Nanobody mutations at the surface of chorismate mutase

The nanobody covers a patch of a bacterial chorismate mutase formed by its C-terminal helical stretch, neighbouring strands and a loop. All structures and outcomes here come from computed predictions of the interface, not from measurements.

Target: MKVIRGAITTENTREDIFKDTVILIEEIMRRNGLKKENLISIFFSATKDLTAAYPAEAVRKEMEFDDVPMMCFQEMEVNGSLPKCIRVAIFTNIDEKQEVKHVYLKEAKNLRPDLA

Starting nanobody: EVQLVESGGGLVQPGGSLRLSCAASGVTSSNNVMGWFRQAPGKGREFVATHYSSRKISRTNYADSVKGRFTISRDNAGNSVYLQMNSLRAEDTAVYYCLFIEKSRSLSDYGRFYWGQGTQVTVSS

A model of the two together, with the target as the first chain:
């Protein structure tokens, strides 16, 4: 089992949250060669300034991930943290020897500037 | 306690150049990001450029709107960051904030962000 992480920044509208969540999940799947069958569960967090939609709803509706358990959390409010940020942890059934590629997009790139 | 002091803002004609400076004090780690965000009137704060430095790698990142016109650099000690802004346009008018992100193993992929007070850049005829 391997866990893949990622993050993206967005704006607080349903349309933007949906679009950016899908962009993030699609890029994670593409970079890691994932299919729906590889997904065990998906956990999202969103900073408190993102209130217009659930990221999990975006994935269920736009990507038809009906059988993947998901949960959304409010990210801890810590002074000096990156605002308007959706984070994700994807638990997968891929081979333990497979190198995983974590994905940080838009302003969330500043969370892992060591990654390409 | 990281503290940031920006300078170099001002009024410039379209097509002109400015160089912003930011000095960080209280820095205890060589593994950090320094960079610049900006906020135009009536808009949200937007990313401009970052410079990541660690013992193993150094990496820059630019917003698409400034690529080829702006250059970020750091001094040898890594406690000051600069933004060379060339071919300035009216849409570059904004308050420019220095950014410092502390990285450590204990912070994982969160980081601790510090913001300067900002310096005004105005591009006008």
């Amino acid at each position: 089992m391997k866990v893949i992480r990622g993050a993206i920044t967005t704006e607080n509208t349903r349309e933007d949250i949906f679009k950016d969540t899908v962009i993030l999940i699609e890029e994670i799947m593409r970079r890691n060669g994932l299919k729906k069958e590889n997904l065990i569960s998906i956990f999202f967090s969103a900073t408190k300034d993102l209130t217009a939609a659930y990221p999990a709803e975006a994935v269920r509706k736009e990507m038809e991930f009906d059988d993947v358990p998901m949960m959304c959390f409010q990210e801890m409010e810590v002074n000096g943290s990156l605002p308007k940020c959706i984070r994700v942890a994807i638990f997968t059934n891929i081979d333990e020897k497979q190198e995983v590629k974590h994905v940080y997009l838009k302003e969330a790139k500043n969370l892992r500037p060591d990654l390409a | 306690e990281v503290q940031l002091v920006e300078s170099g803002g001002g009024l410039v004609q379209p097509g002109g150049s400015l160089r912003l400076s930011c000095a960080a004090s209280g820095v205890t780690s060589s593994n950090n990001v320094m960079g610049w965000f900006r906020q135009a009137p009536g808009k949200g704060r937007e990313f401009v450029a970052t410079h990541y430095s660690s013992r193993k790698i150094s990496r820059t990142n630019y917003a698409d709107s400034v690529k080829g016109r702006f250059t970020i650099s750091r001094d040898n000690a890594g406690n000051s960051v600069y933004l060379q802004m060339n071919s300035l346009r009216a849409e570059d008018t904004a308050v420019y904030y220095c950014l410092f992100i502390e990285k450590s193993r204990s912070l994982s992929d969160y980081g601790r962000f510090y913001w300067g007070q900002g310096t005004q850049v105005t591009v006008s005829s």

Numbering is sequential along each chain, with no antibody scheme. At the start, the binder's CDR2 lies against target N110 and P113 to L115, while CDR3 reaches target R5, E75, R87, Y104 and the G80 loop. Each trial mutates the working design, the best binder so far, and is compared with it.

Trial 1. Mutant I101V, Y110F, F113W, all in CDR3; predicted binding is greatly diminished. No reliable pose emerges. Y110F removes the hydroxyl that hydrogen-bonds to target E75, and tryptophan may crowd the G80 loop, but neither effect is isolated.

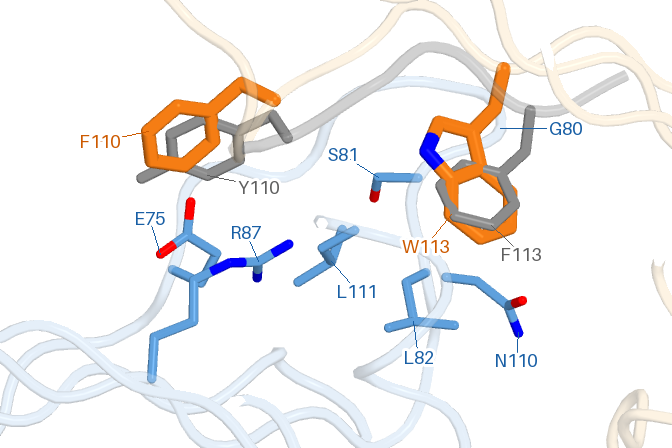
F113W and Y110F near target E75, G80 and R87, with old side chains gray, new ones orange and target residues blue. Throughout, dashed lines are the polar contacts of just the one model drawn; some don't hold up in repeat predictions, and the text doesn't count them.

Trial 2. The D109Q variant is predicted to bind far less strongly than the working design. In CDR3, the aspartate forms a salt bridge with target R5 and a hydrogen bond with target Y104. The longer, neutral glutamine yields no dependable pose, suggesting that this short acid anchors the loop.

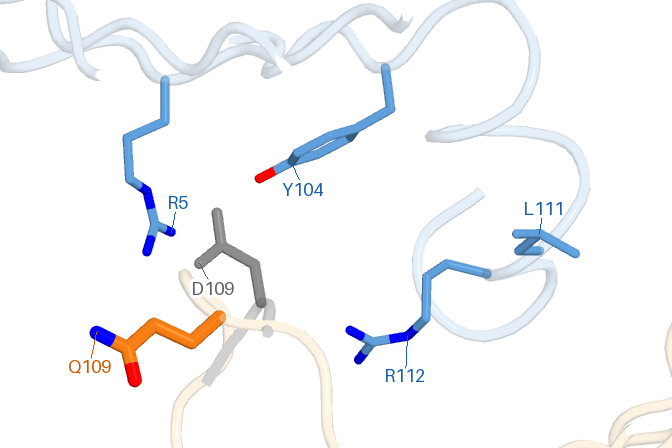
D109Q with target R5, Y104 and R112.

Trial 3. With F113L in place, the binder outperforms the working design in prediction. Leucine keeps the backbone hydrogen bond to target G80 but gives up the ring's packing. The pose shifts, bringing binder F37 and T50 against target L111, so the smaller side chain may allow better seating. F113L is kept.

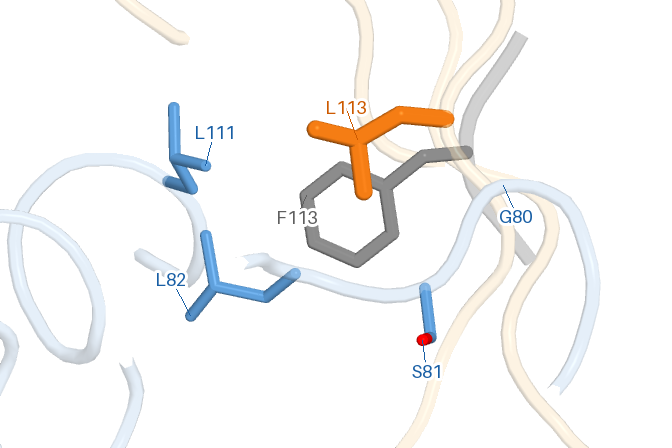
F113L with target G80, S81, L82 and L111.

Trial 4. Mutant D109N, Y110F, R112I, L113F; modelled binding falls sharply. These CDR3 mutations leave no credible pose. They remove both the charge facing target R5 and the hydroxyl facing target E75, though the blame cannot be apportioned.

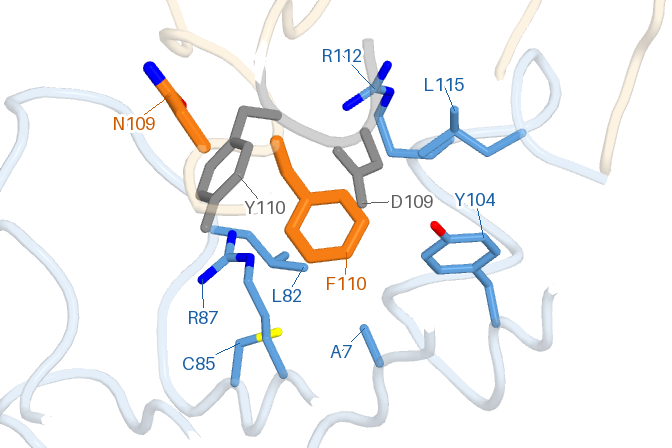
Y110F and D109N near target R87, Y104 and R112.

Trial 5. The K103L, R112T variant is expected to bind more strongly than the working design. In CDR3, position 103 trades a salt bridge with target D114 for nonpolar contact with target L111 and P113, while threonine still rests against target G80. The pose shifts, and binder R59 hydrogen-bonds to the backbone of target P113 and D114. Both mutations carry forward, their shares unknown.

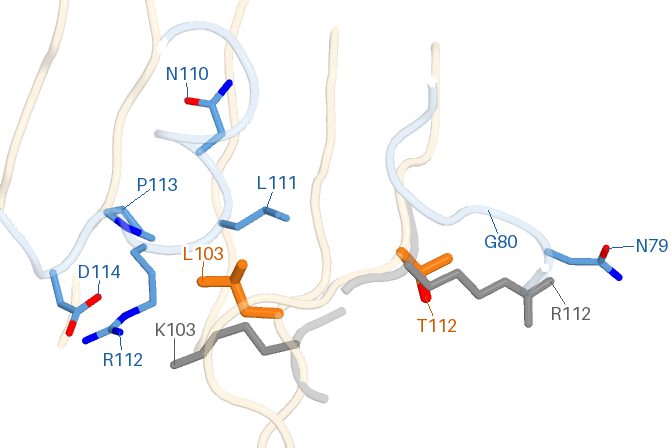
K103L and R112T with target G80, L111, P113 and D114.

Trial 6. With T112N in place, the modelled binder badly underperforms the working design. Threonine sits against target G80, whereas asparagine only grazes that loop. The pose moves and binder L103 leaves target L111. Threonine's branched shape may help seat CDR3.

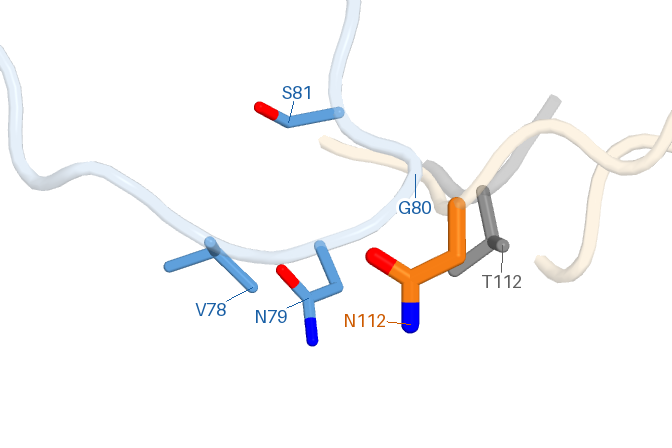
T112N beside target V78 to S81.

Trial 7. Mutant Y52W, S104N, S106Y; predicted binding is enhanced. In CDR2, tryptophan covers target P113 and D114 as tyrosine did, plausibly with more surface against the proline. The two CDR3 positions make no lasting target contact before or after, while binder D109 gains a salt bridge to target R87. No mutation is isolated, and all three are retained.

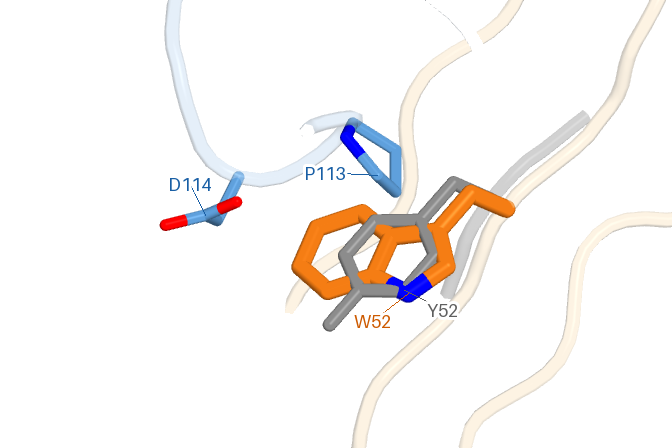
Y52W with target P113 and D114.

Trial 8. The R59Y variant is predicted to bind less strongly than the working design. This CDR2 arginine donates hydrogen bonds to the backbone of target P113 and D114, while tyrosine merely leans on target A116. Exposed carbonyls at a helix end probably suit a long, positive donor.

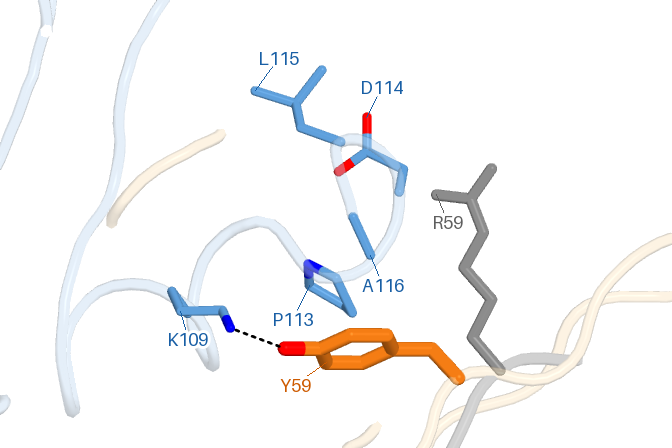
R59Y near target P113, D114 and A116.

Trial 9. With R55S, L99I, I101V and S108P in place, the binder is computed to outperform the working design. Proline 108, which may stiffen CDR3, replaces side-on contact with target R112 with a backbone hydrogen bond. Position 101 lets go of target N110, both it and 99 brush target L111, and 55 stays clear of the target. Framework F37 and F47 gain contact with target L111 and N110, respectively. All four are adopted, with the credit unresolved.

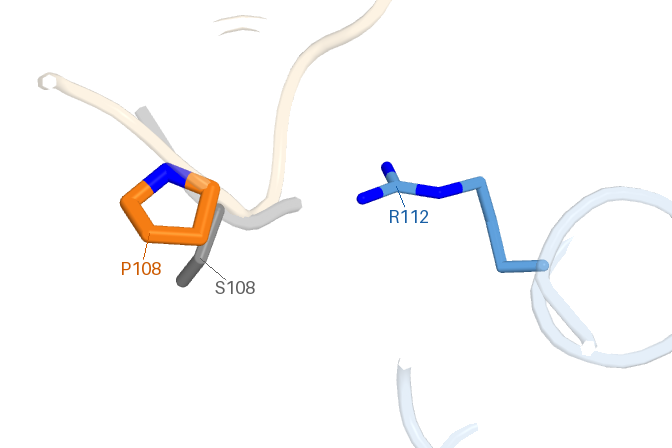
S108P with target R112.

Trial 10. Mutant R59Q, L103V, T112L; computed binding is much diminished. Glutamine loses the hydrogen bond to the target D114 backbone, valine scarcely reaches target R112 and D114, where L103 now rests, and leucine 112 only skims the target's G80 loop. Any of these losses could contribute.

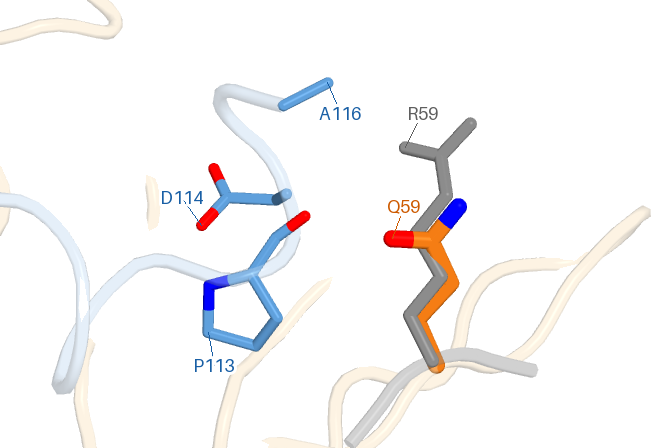
R59Q with target P113, D114 and A116.

Trial 11. The R59D, L103F, D109M variant is expected to bind far less strongly than the working design. Phenylalanine keeps the contacts of L103, but aspartate 59 no longer engages the target. Methionine lies against target R5 and R87 without the salt bridge or the hydrogen bond to target Y104. The lost polar contacts are the likeliest cause.

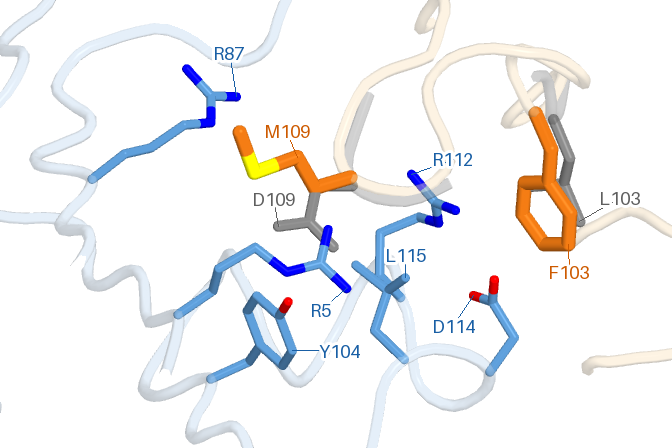
D109M and L103F with target R5, R87, R112 and D114.

Trial 12. With I99L, L103P and L113G in place, the binder falls far short of the working design in prediction. Position 99 stays peripheral, proline loses target R112 and D114, and glycine keeps the backbone bond to target G80. The pose shifts, and binder F37 and F47 lose target L111 and N110. Proline and glycine may reshape CDR3.

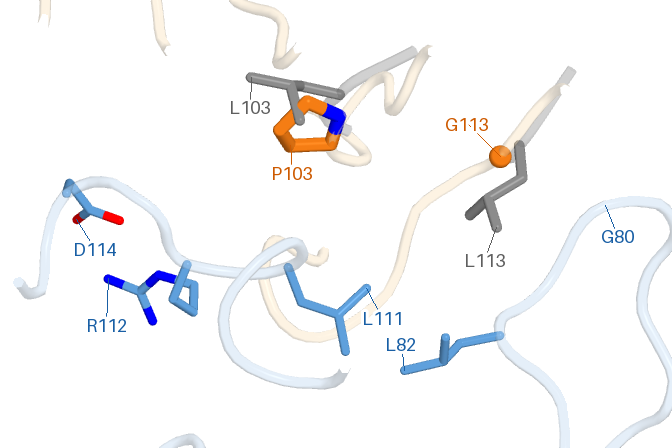
L113G and L103P near target G80, L111 and R112.

Trial 13. Mutant P108T, Y110W, L113F; predicted binding drops steeply. No trustworthy pose remains to explain it. Tryptophan lacks the hydroxyl that meets target E75, and L113F reverses an earlier gain, so either could matter, as could losing the proline.

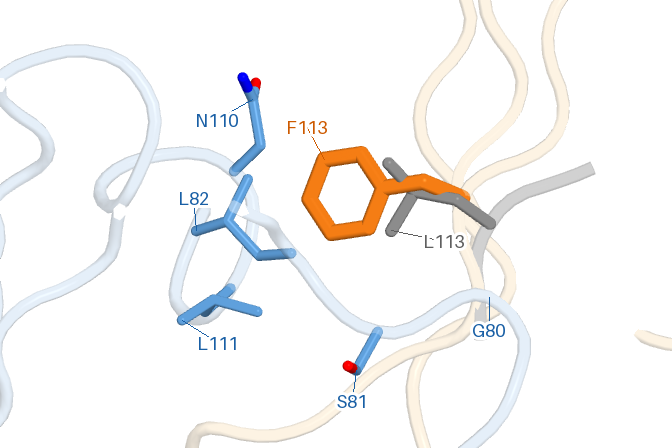
L113F with target G80, L82 and L111.

Trial 14. The R59S, L103A, D109N, L113Y variant is modelled as binding much less strongly than the working design. Serine and alanine lose touch with the target, and asparagine reduces the salt bridge with target R5 to a hydrogen bond. Tyrosine adds contacts with target L82 and E107, but these apparently cannot compensate, and the pose shifts.

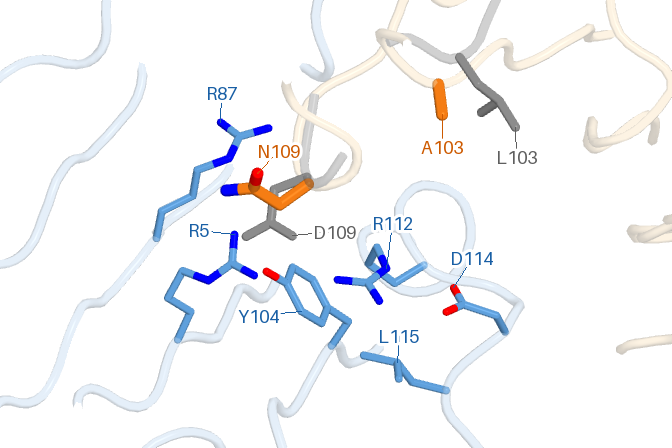
D109N and L103A with target R5, Y104, R112 and D114.

Trial 15. With L103D in place, the binder is predicted to underperform the working design by a wide margin. Leucine lies across target R112 and D114, while aspartate makes only glancing contact with the arginine. Lost packing and repulsion from target D114 are plausible reasons.

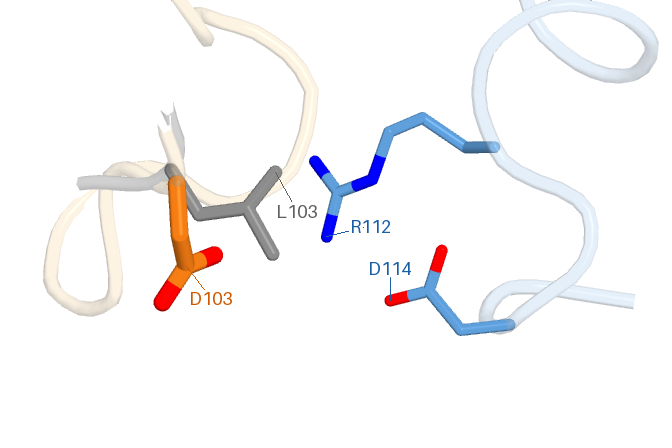
L103D with target R112 and D114.

Trial 16. Mutant V101I, L103K, L113F; expected binding is greatly diminished. These starting residues regain contacts: isoleucine with target N110, phenylalanine with target L82 and L111, and lysine a salt bridge with target D114. However, the lysine sits near the like-charged target R112, and binder F37 and F47 lose their hold on target L111 and N110, which may outweigh the gains.

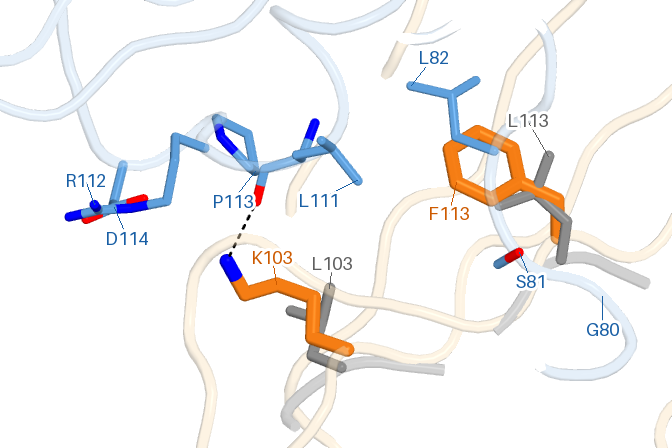
L113F and L103K with target L82, L111, R112 and D114.

Trial 17. The T50G, L103Y, G111Y variant is predicted to bind far less strongly than the working design. Tyrosine 103 adds a hydrogen bond to target D114, and tyrosine 111 fills in against target L82, L111 and R112. In CDR2, however, glycine forfeits threonine's contacts with target N110, L111 and P113, and framework N61 loses contacts too. That loss, or crowding in CDR3, may be responsible.

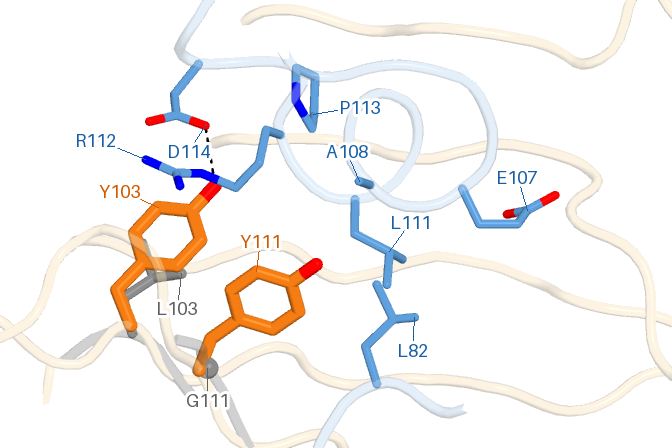
G111Y and L103Y with target L82, L111, R112 and D114.

The best design overall comes from trial 9 and carries Y52W, R55S, L99I, I101V, K103L, S104N, S106Y, S108P, R112T and F113L. Its interface is confidently modelled, and its predicted binding is far better than the starting nanobody's.

Final nanobody: EVQLVESGGGLVQPGGSLRLSCAASGVTSSNNVMGWFRQAPGKGREFVATHWSSSKISRTNYADSVKGRFTISRDNAGNSVYLQMNSLRAEDTAVYYCIFVELNRYLPDYGTLYWGQGTQVTVSS

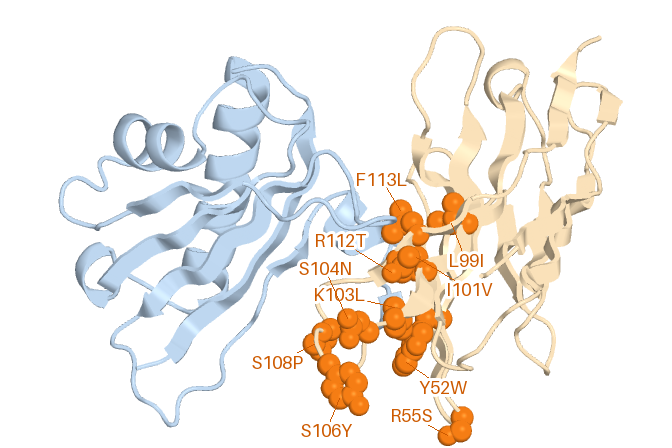
The final complex, with the target pale blue, the binder pale orange and side chains that differ from the start as orange spheres.

Against this target, the predictions favor a short acid at binder 109, facing target R5 and Y104, and arginine at binder 59, donating to the target backbone around D114. Tyrosine at binder 110 bonds to target E75 throughout the successive working designs, though it is never mutated alone. Along the target's helical stretch, the favored design uses the rings of F37, F47 and W52, the polar T50 and N61, and a nonpolar leucine at 103. Beside the target's G80 loop, the predictions favor threonine at binder 112 and leucine at binder 113, whose backbone makes the hydrogen bond.

Single mutations argue against glutamine at binder 109, tyrosine at 59, aspartate at 103, asparagine at 112 and phenylalanine at 113. Extra local contacts are not enough in these models: several variants gain them while losing contacts to target N110 and L111, and are predicted to bind much worse.